Target, a DUF4406 domain-containing protein: MSRSSFYNSEGYPDPTAYMATRHLDHPLLTVLDKPVVYICSPYSGDIKTNVRLARSFSAVAVAKSTVPIAPHLVFPQFMDDEDPLDRELAMQMNHILLSRCDEIWVYQPRISAGMKQEITWAKDAGLPVRFFDIDFTEVTR

Starting design, a 78-residue minibinder: SEFEEEFEEFEEVYRFFASNPDPDDFVVVMKLIVSLRSLLERVEASGDDDDDSRELKAKIRRLLERARSLYQQLLYAD

Predicted complex (target, then binder):
């Protein structure tokens, strides 16, 4: 892959488009064979940074041929994370979604109380638990 | 080699995003990091151990460190 997708049709560099298609030379190869992985990473506190972190982790999961589910990128779109009742309901919904996933992927550098609960749920369900470092490289424990 | 051409494309990608850092680019920079790791793994798997291959591996590792630094800058930018 020496040249073709890096430059747009006008001959200018388009690195954003190039990187967007880098992993997938074609539309999704097959969705049905890919594991669905629960993205376990922090949300509360520095929400802006934590959302960026979750988006990055999810993008890495896509690049590793999985289907990521990050409830904390979804539920805050229509639930109030400042409302204690909504937060408790969101945790119940997270548990349901996790039960439908094939694996849990955990951002190891910062594990919140909510994340510990999710890890416990995954272990109780017998799901593979995989830990990832700050660069989203899998670590062995 | 095809590996060297791929590396040069990634280096140009890095320079583009590093020259005008934009917090909205953090995902693209993470994809660059993943791609550099994949390239390094493929070069290592090729088994070549000549001076050109060793130099290429070193270049990839250095660019990977720079890309990681840029990613951290964008992740925490505000």
């Amino acid at each position: 892959m020496s040249r073709s997708s890096f430059y747009n049709s006008e001959g200018y560099p388009d690195p954003t488009a190039y990187m967007a298609t880098r992993h997938l030379d074609h539309p999704l190869l097959t969705v049905l064979d890919k594991p669905v992985v629960y993205i376990c990473s922090p949300y509360s506190g520095d929400i802006k940074t934590n959302v960026r972190l979750a988006r990055s982790f999810s993008a890495v999961a896509v690049a590793k041929s999985t289907v990521p589910i990050a409830p904390h990128l979804v539920f805050p779109q229509f639930m109030d994370d400042e409302d204690p009742l909504d937060r408790e309901l969101a945790m119940q919904m997270n548990h349901i979604l996790l039960s439908r996933c094939d694996e849990i992927w955990v951002y190891q550098p910062r594990i919140s109380a909510g994340m510990k609960q999710e890890i416990t749920w995954a272990k109780d369900a017998g799901l593979p638990v995989r830990f990832f470092d700050i660069d989203f490289t899998e670590v062995t424990r | 080699s095809e590996f060297e051409e791929e590396f040069e494309e990634f280096e140009e990608v890095y320079r583009f995003f590093a020259s005008n850092p934009d917090p909205d680019d953090f995902v693209v920079v993470m994809k660059l990091i993943v791609s550099l790791r994949s390239l390094l793994e493929r070069v290592e798997a090729s088994g070549d151990d000549d001076d050109d291959s060793r130099e290429l591996k070193a270049k990839i590792r250095r660019l990977l460190e720079r890309a990681r630094s840029l990613y951290q800058q964008l992740l925490y930018a505000d």

The binder meets a largely helical site. Its helix 1 covers target Phe6, Pro15, Tyr18, Met19 and Arg22. Helices 2 and 3 lie against the target stretch from Thr49 to Val60 and the loop from Ile134 to Thr137, with helix 2 also reaching Met19.

All structures and outcomes here are computed predictions, untested by experiment. Each step makes one mutation in the parent, the best design so far.

## Step 1: Glu6

Serine is put in place of Glu6, a helix 1 residue that forms a salt bridge with target Arg22. Predicted recognition of the target is poorer than in the parent. The variant cannot be placed reliably, so the cause is uncertain, though serine may be too short for this position.

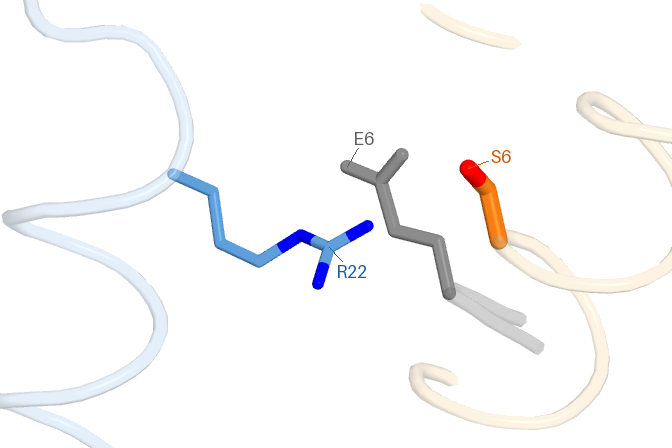
Serine (orange) in place of Glu6 (gray), with target Arg22 in blue. Here and below, any dashes link polar atoms that lie close in one sampled model; the discussion ignores those that don't recur across predictions.

## Step 2: Ser35

Tyrosine goes in place of Ser35, which grazes target Met19 and Arg22 from helix 2. Compared with the parent, the mutation is predicted to reduce affinity. No dependable complex emerges; the large ring may lack room here.

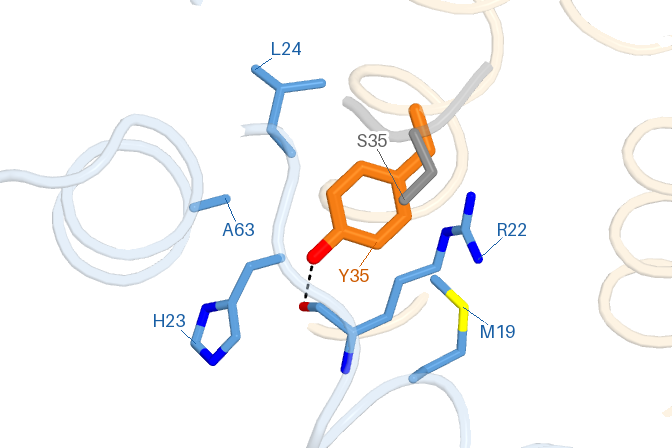
Tyrosine in place of Ser35, with target Met19, Arg22, His23, Leu24 and Ala63.

## Step 3: Arg37

Histidine in place of Arg37 alters a helix 2 residue that rests on target Thr137. The prediction places this variant above the parent, and it becomes the new parent. His37 lies against target Asp135 and hydrogen-bonds to it, suggesting that a compact ring presents a donor to this carboxylate better than long, flexible arginine does.

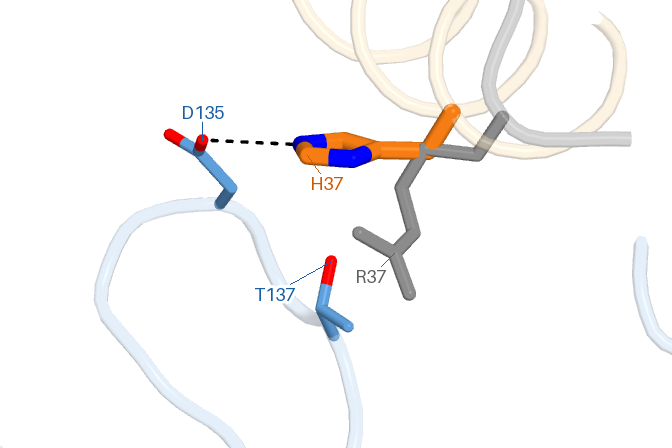
Histidine in place of Arg37, with target Asp135 and Thr137.

## Step 4: Ala77

Glutamate goes in place of Ala77, in the binder's tail, whose backbone hydrogen-bonds to target Arg52. The modelled effect is strongly unfavorable. The binding geometry is left uncertain, so contacts cannot explain the loss, but a nearby target arginine evidently does not guarantee that an acid will help.

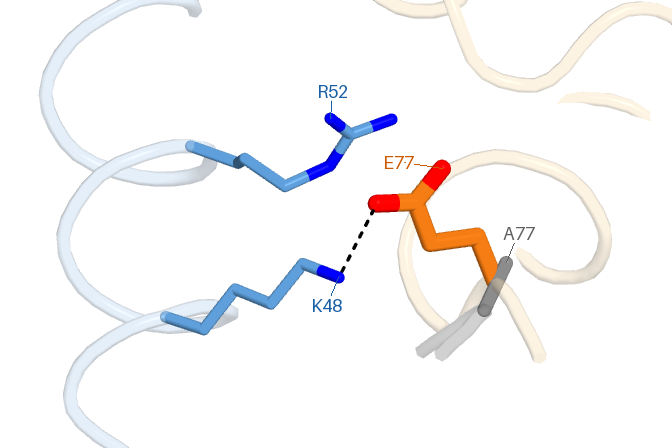
Glutamate in place of Ala77, with target Lys48 and Arg52.

## Step 5: Glu5

Asparagine is put in place of Glu5, which only brushes target Arg3 from helix 1. Predicted binding is essentially unaffected, and the parent is kept. Asn5 makes no lasting contact with the target, consistent with a peripheral position.

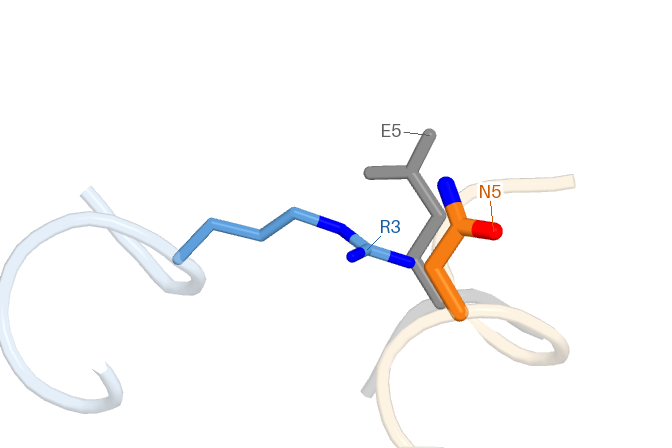
Asparagine in place of Glu5, with target Arg3.

## Step 6: Val13

Isoleucine in place of Val13 enlarges a helix 1 side chain seated on target Pro15, Tyr18 and Met19. The computed verdict is neutral for binding, and valine stays. Ile13 keeps these contacts and also reaches target Phe6, but valine probably covers the hydrophobic patch well enough already.

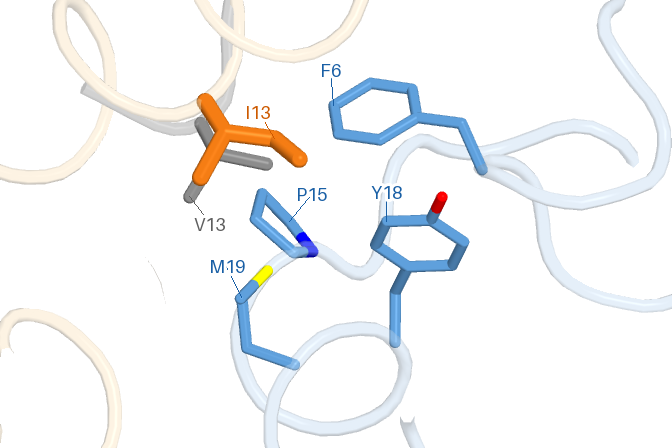
Isoleucine in place of Val13, with target Phe6, Pro15, Tyr18 and Met19.

## Step 7: Tyr76

Isoleucine goes in place of Tyr76, which leans on target Thr49 from the end of helix 3. In this variant, modelled recognition is poorer than in the parent. Ile76 scarcely reaches Thr49, so the broad aromatic ring likely supplies surface that the shorter, branched chain cannot.

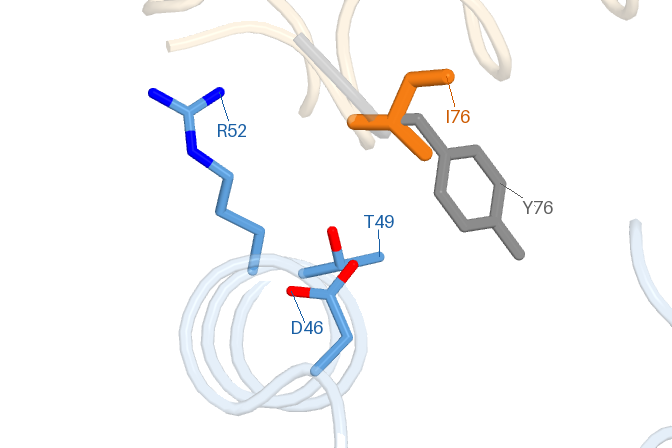
Isoleucine in place of Tyr76, with target Asp46, Thr49 and Arg52.

## Step 8: Arg68

Histidine is put in place of Arg68, a helix 3 residue that lies along target Asp135 and forms a salt bridge with it. Relative to the parent, the mutation is predicted to reduce affinity sharply. There is no trustworthy structure to inspect, but histidine, shorter and mostly uncharged, would probably be unable to sustain the ion pair.

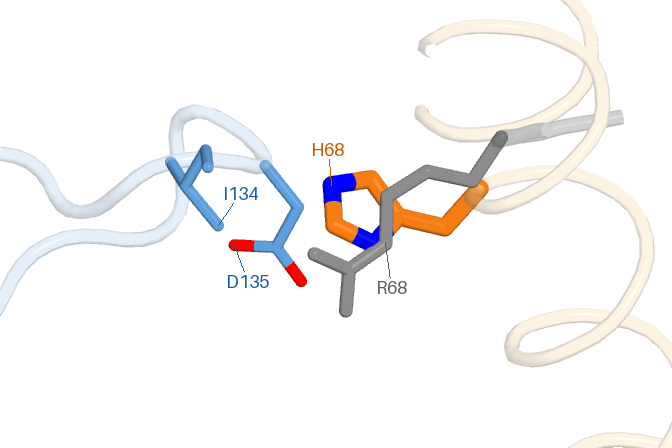
Histidine in place of Arg68, with target Ile134 and Asp135.

## Step 9: Phe26

Histidine in place of Phe26 changes a helix 2 ring that sits against target Arg52 and Arg55. The calculation puts the variant far above the parent, and the mutation is carried forward. His26 stays against Arg52 and hydrogen-bonds to its backbone, while binder Val27 now meets Arg55. The likely advantage is a ring that retains packing and adds a polar bond unavailable to phenylalanine.

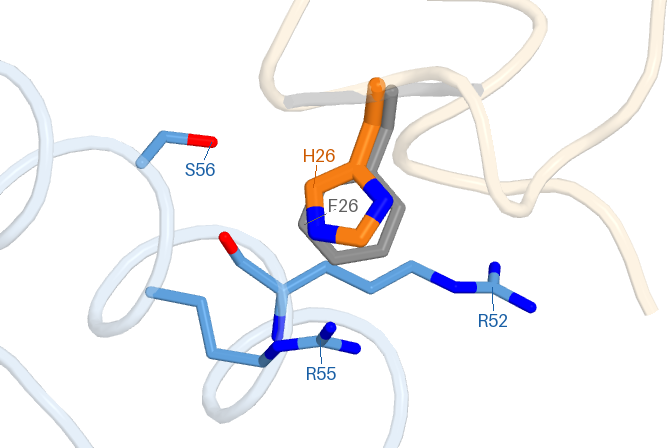
Histidine in place of Phe26, with target Arg52, Arg55 and Ser56.

## Step 10: Arg42

Alanine goes in place of Arg42, a helix 2 residue with no persistent target contact in the parent. No appreciable effect is predicted, and arginine stays. Ala42 is likewise unengaged, and binder Val34 loses its contact with target Leu24 at little apparent cost.

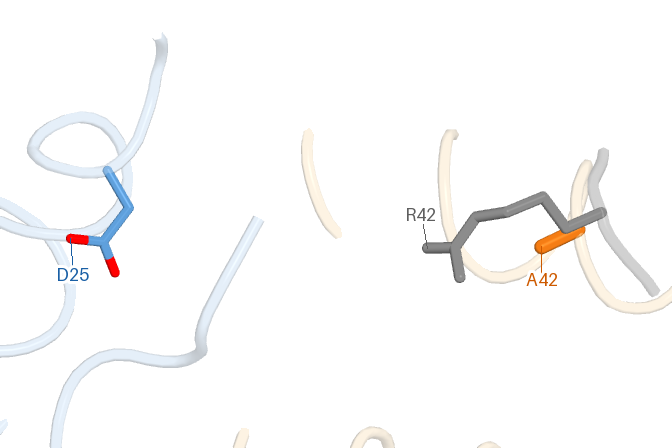
Alanine in place of Arg42, with target Asp25.

## Step 11: Met30

Alanine is put in place of Met30, which contacts target Ser56 and Phe136 from helix 2. Predicted binding improves greatly, and this variant becomes the parent. Ala30 still touches Phe136. Elsewhere, binder Tyr71 gains contact with target Phe136, binder Glu9 meets target Phe6, and binder Lys31 hydrogen-bonds to the backbone of target Met19. Gains across all three helices suggest that removing bulk lets the whole binder settle closer.

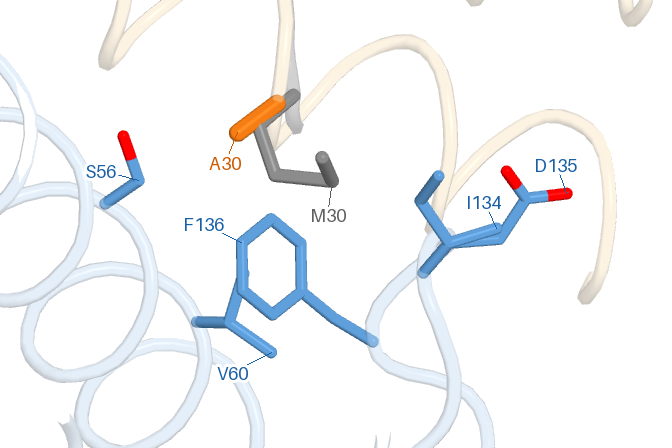
Alanine in place of Met30, with target Ser56, Val60 and Ile134 to Phe136.

## Step 12: Phe10

Aspartate goes in place of Phe10, whose ring lies against target Tyr18 and Arg22 from helix 1. The mutation is computed to be strongly destabilizing for binding. Asp10 forms a salt bridge with Arg22, but the ring's packing is gone. Binder Glu9 and Phe17 lose their packing with target Phe6 and Thr16, respectively, and binder Lys31 trades its hydrogen bond to target Met19 for contact with Ala59. An ion pair seems a poor substitute for a ring that helps seat the helix.

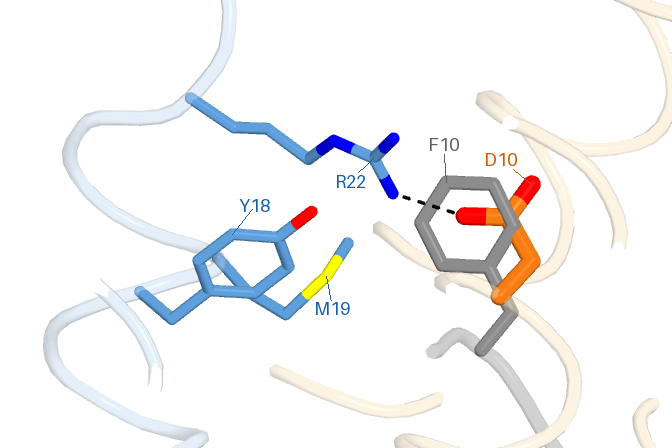
Aspartate in place of Phe10, with target Tyr18, Met19 and Arg22.

## Step 13: Glu6

Glutamine in place of Glu6 neutralizes the side chain that pairs with target Arg22. Predicted recognition is about equal to that of the parent, which is retained. Gln6 lacks the salt bridge and merely skims target Met1. The bridge therefore appears dispensable, and the earlier loss with serine may reflect its shorter length or lower helix propensity.

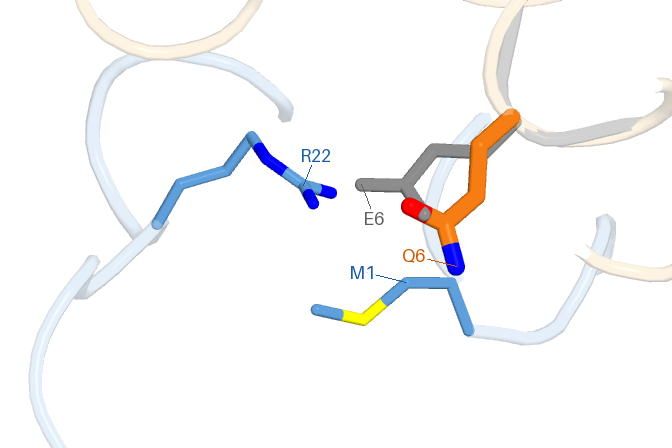
Glutamine in place of Glu6, with target Met1 and Arg22.

## Step 14: Glu12

Leucine is put in place of Glu12, a helix 1 residue touching target Phe6. The mutation is expected to preserve affinity and is not adopted. Leu12 also touches Phe6, while binder Glu9 ceases to. Either side chain probably offers the ring enough aliphatic surface.

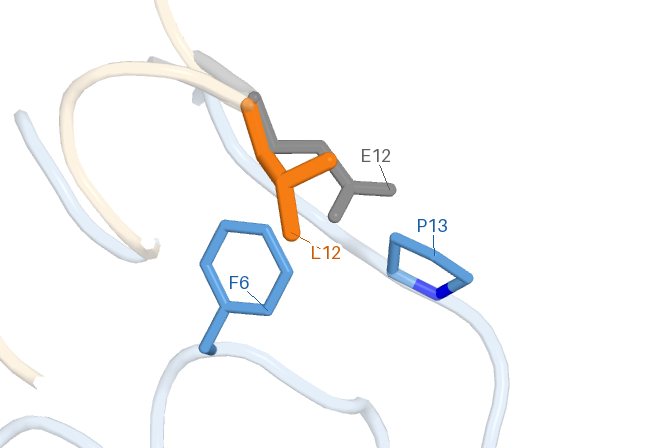
Leucine in place of Glu12, with target Phe6 and Pro13.

## Step 15: Val27

Arginine goes in place of Val27, which rests against target Arg55 from helix 2. The prediction places this variant below the parent. Arg27 contacts target Arg55 and Ala59 but brings its positive charge close to that of Arg55. Binder His26 gains a hydrogen bond to target Ser56, and binder Leu75 loses its backbone bond to target Thr49. Repulsion plausibly outweighs the added contacts.

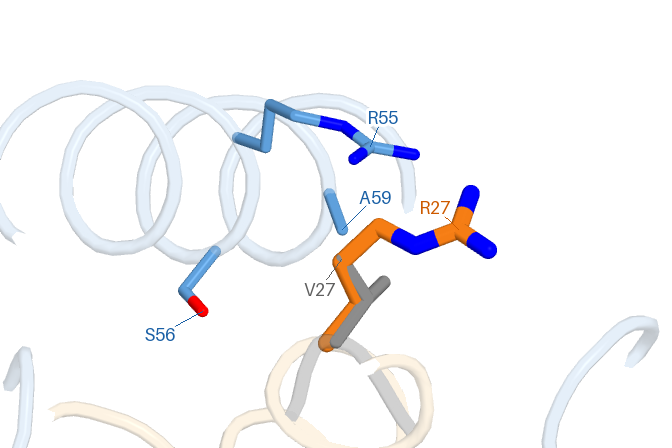
Arginine in place of Val27, with target Arg55, Ser56 and Ala59.

## Step 16: Leu32

Phenylalanine in place of Leu32 enlarges a helix 2 residue in marginal contact with target Met19. The modelled effect is unfavorable. Phe32 engages Met19 no better, and although binder Lys31 reaches target Ala59, binder Phe10 parts from target Tyr18 and Arg22, and binder Glu9 from target Phe6. The extra bulk may displace helix 1.

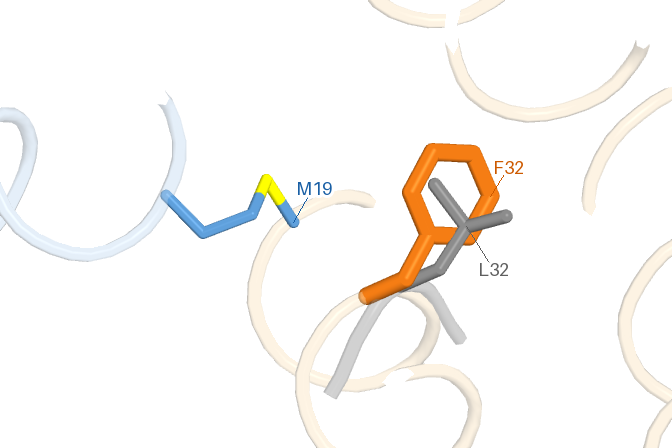
Phenylalanine in place of Leu32, with target Met19.

## Step 17: Val13

Leucine is put in place of Val13, still seated on target Pro15, Tyr18 and Met19. Computed binding is little changed, so valine remains. Like isoleucine, leucine adds target Phe6 to these contacts, but binder Glu9, Phe10 and Phe17 lose their packing with target Phe6, Tyr18 and Thr16, respectively. The gain and losses may cancel.

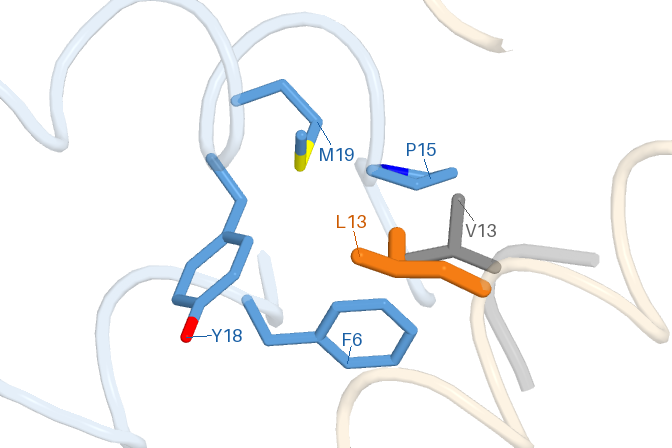
Leucine in place of Val13, with target Phe6, Pro15, Tyr18 and Met19.

## Step 18: Glu9

Arginine goes in place of Glu9, a helix 1 residue that touches target Phe6 and hydrogen-bonds to target Tyr18. The predicted verdict is neutral for binding, and the parent stands. Arg9 lies against both rings without the hydrogen bond, suggesting that a long side chain of either charge can serve.

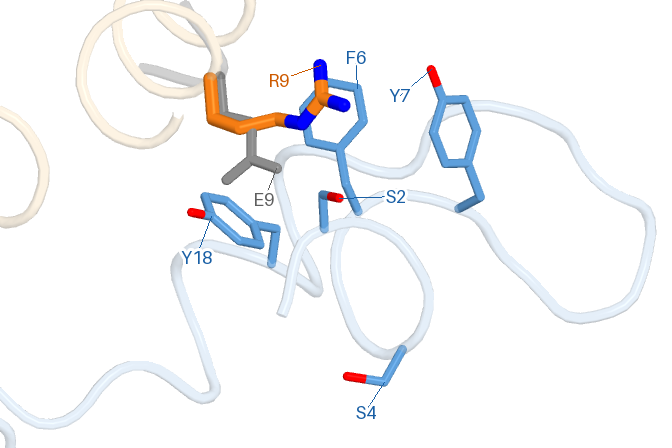
Arginine in place of Glu9, with target Ser2, Ser4, Phe6, Tyr7 and Tyr18.

## The final design and the target's preferences

The best design overall: SEFEEEFEEFEEVYRFFASNPDPDDHVVVAKLIVSLHSLLERVEASGDDDDDSRELKAKIRRLLERARSLYQQLLYAD

It carries histidine in place of Phe26, alanine in place of Met30 and histidine in place of Arg37. It is predicted to bind far better than the starting design, and its interface is modelled with confidence.

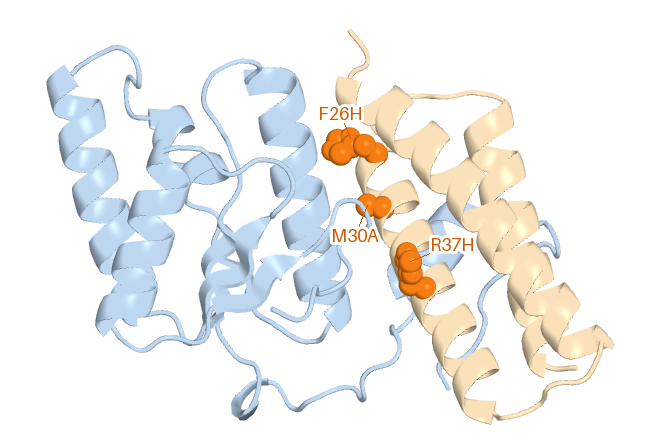
The final complex, with the target pale blue, the binder pale orange and the side chains that differ from the start as orange spheres.

On binder helix 2, the predictions favor compact side chains: histidine at 26 to bond with the backbone of target Arg52, alanine at 30 against target Phe136, and histidine at 37 to bond with target Asp135. On helix 3, they favor arginine at 68 for its salt bridge to the same aspartate, and tyrosine at 76 against target Thr49. Binder Tyr71 and Leu75 also engage this side of the site, though neither is varied.

On helix 1, the predictions favor phenylalanine at 10 against target Tyr18 and Arg22, and accept valine, isoleucine or leucine at 13 over target Pro15, Tyr18 and Met19. Binder position 6 takes glutamate or glutamine, and positions 5, 9, 12 and 42 tolerate the mutations tried.

The changes most to be avoided in the binder are aspartate at 10, histidine at 68 and glutamate at 77. The predictions also disfavor arginine at 27 beside target Arg55, bulky rings at 32 or 35, serine at 6 and isoleucine at 76.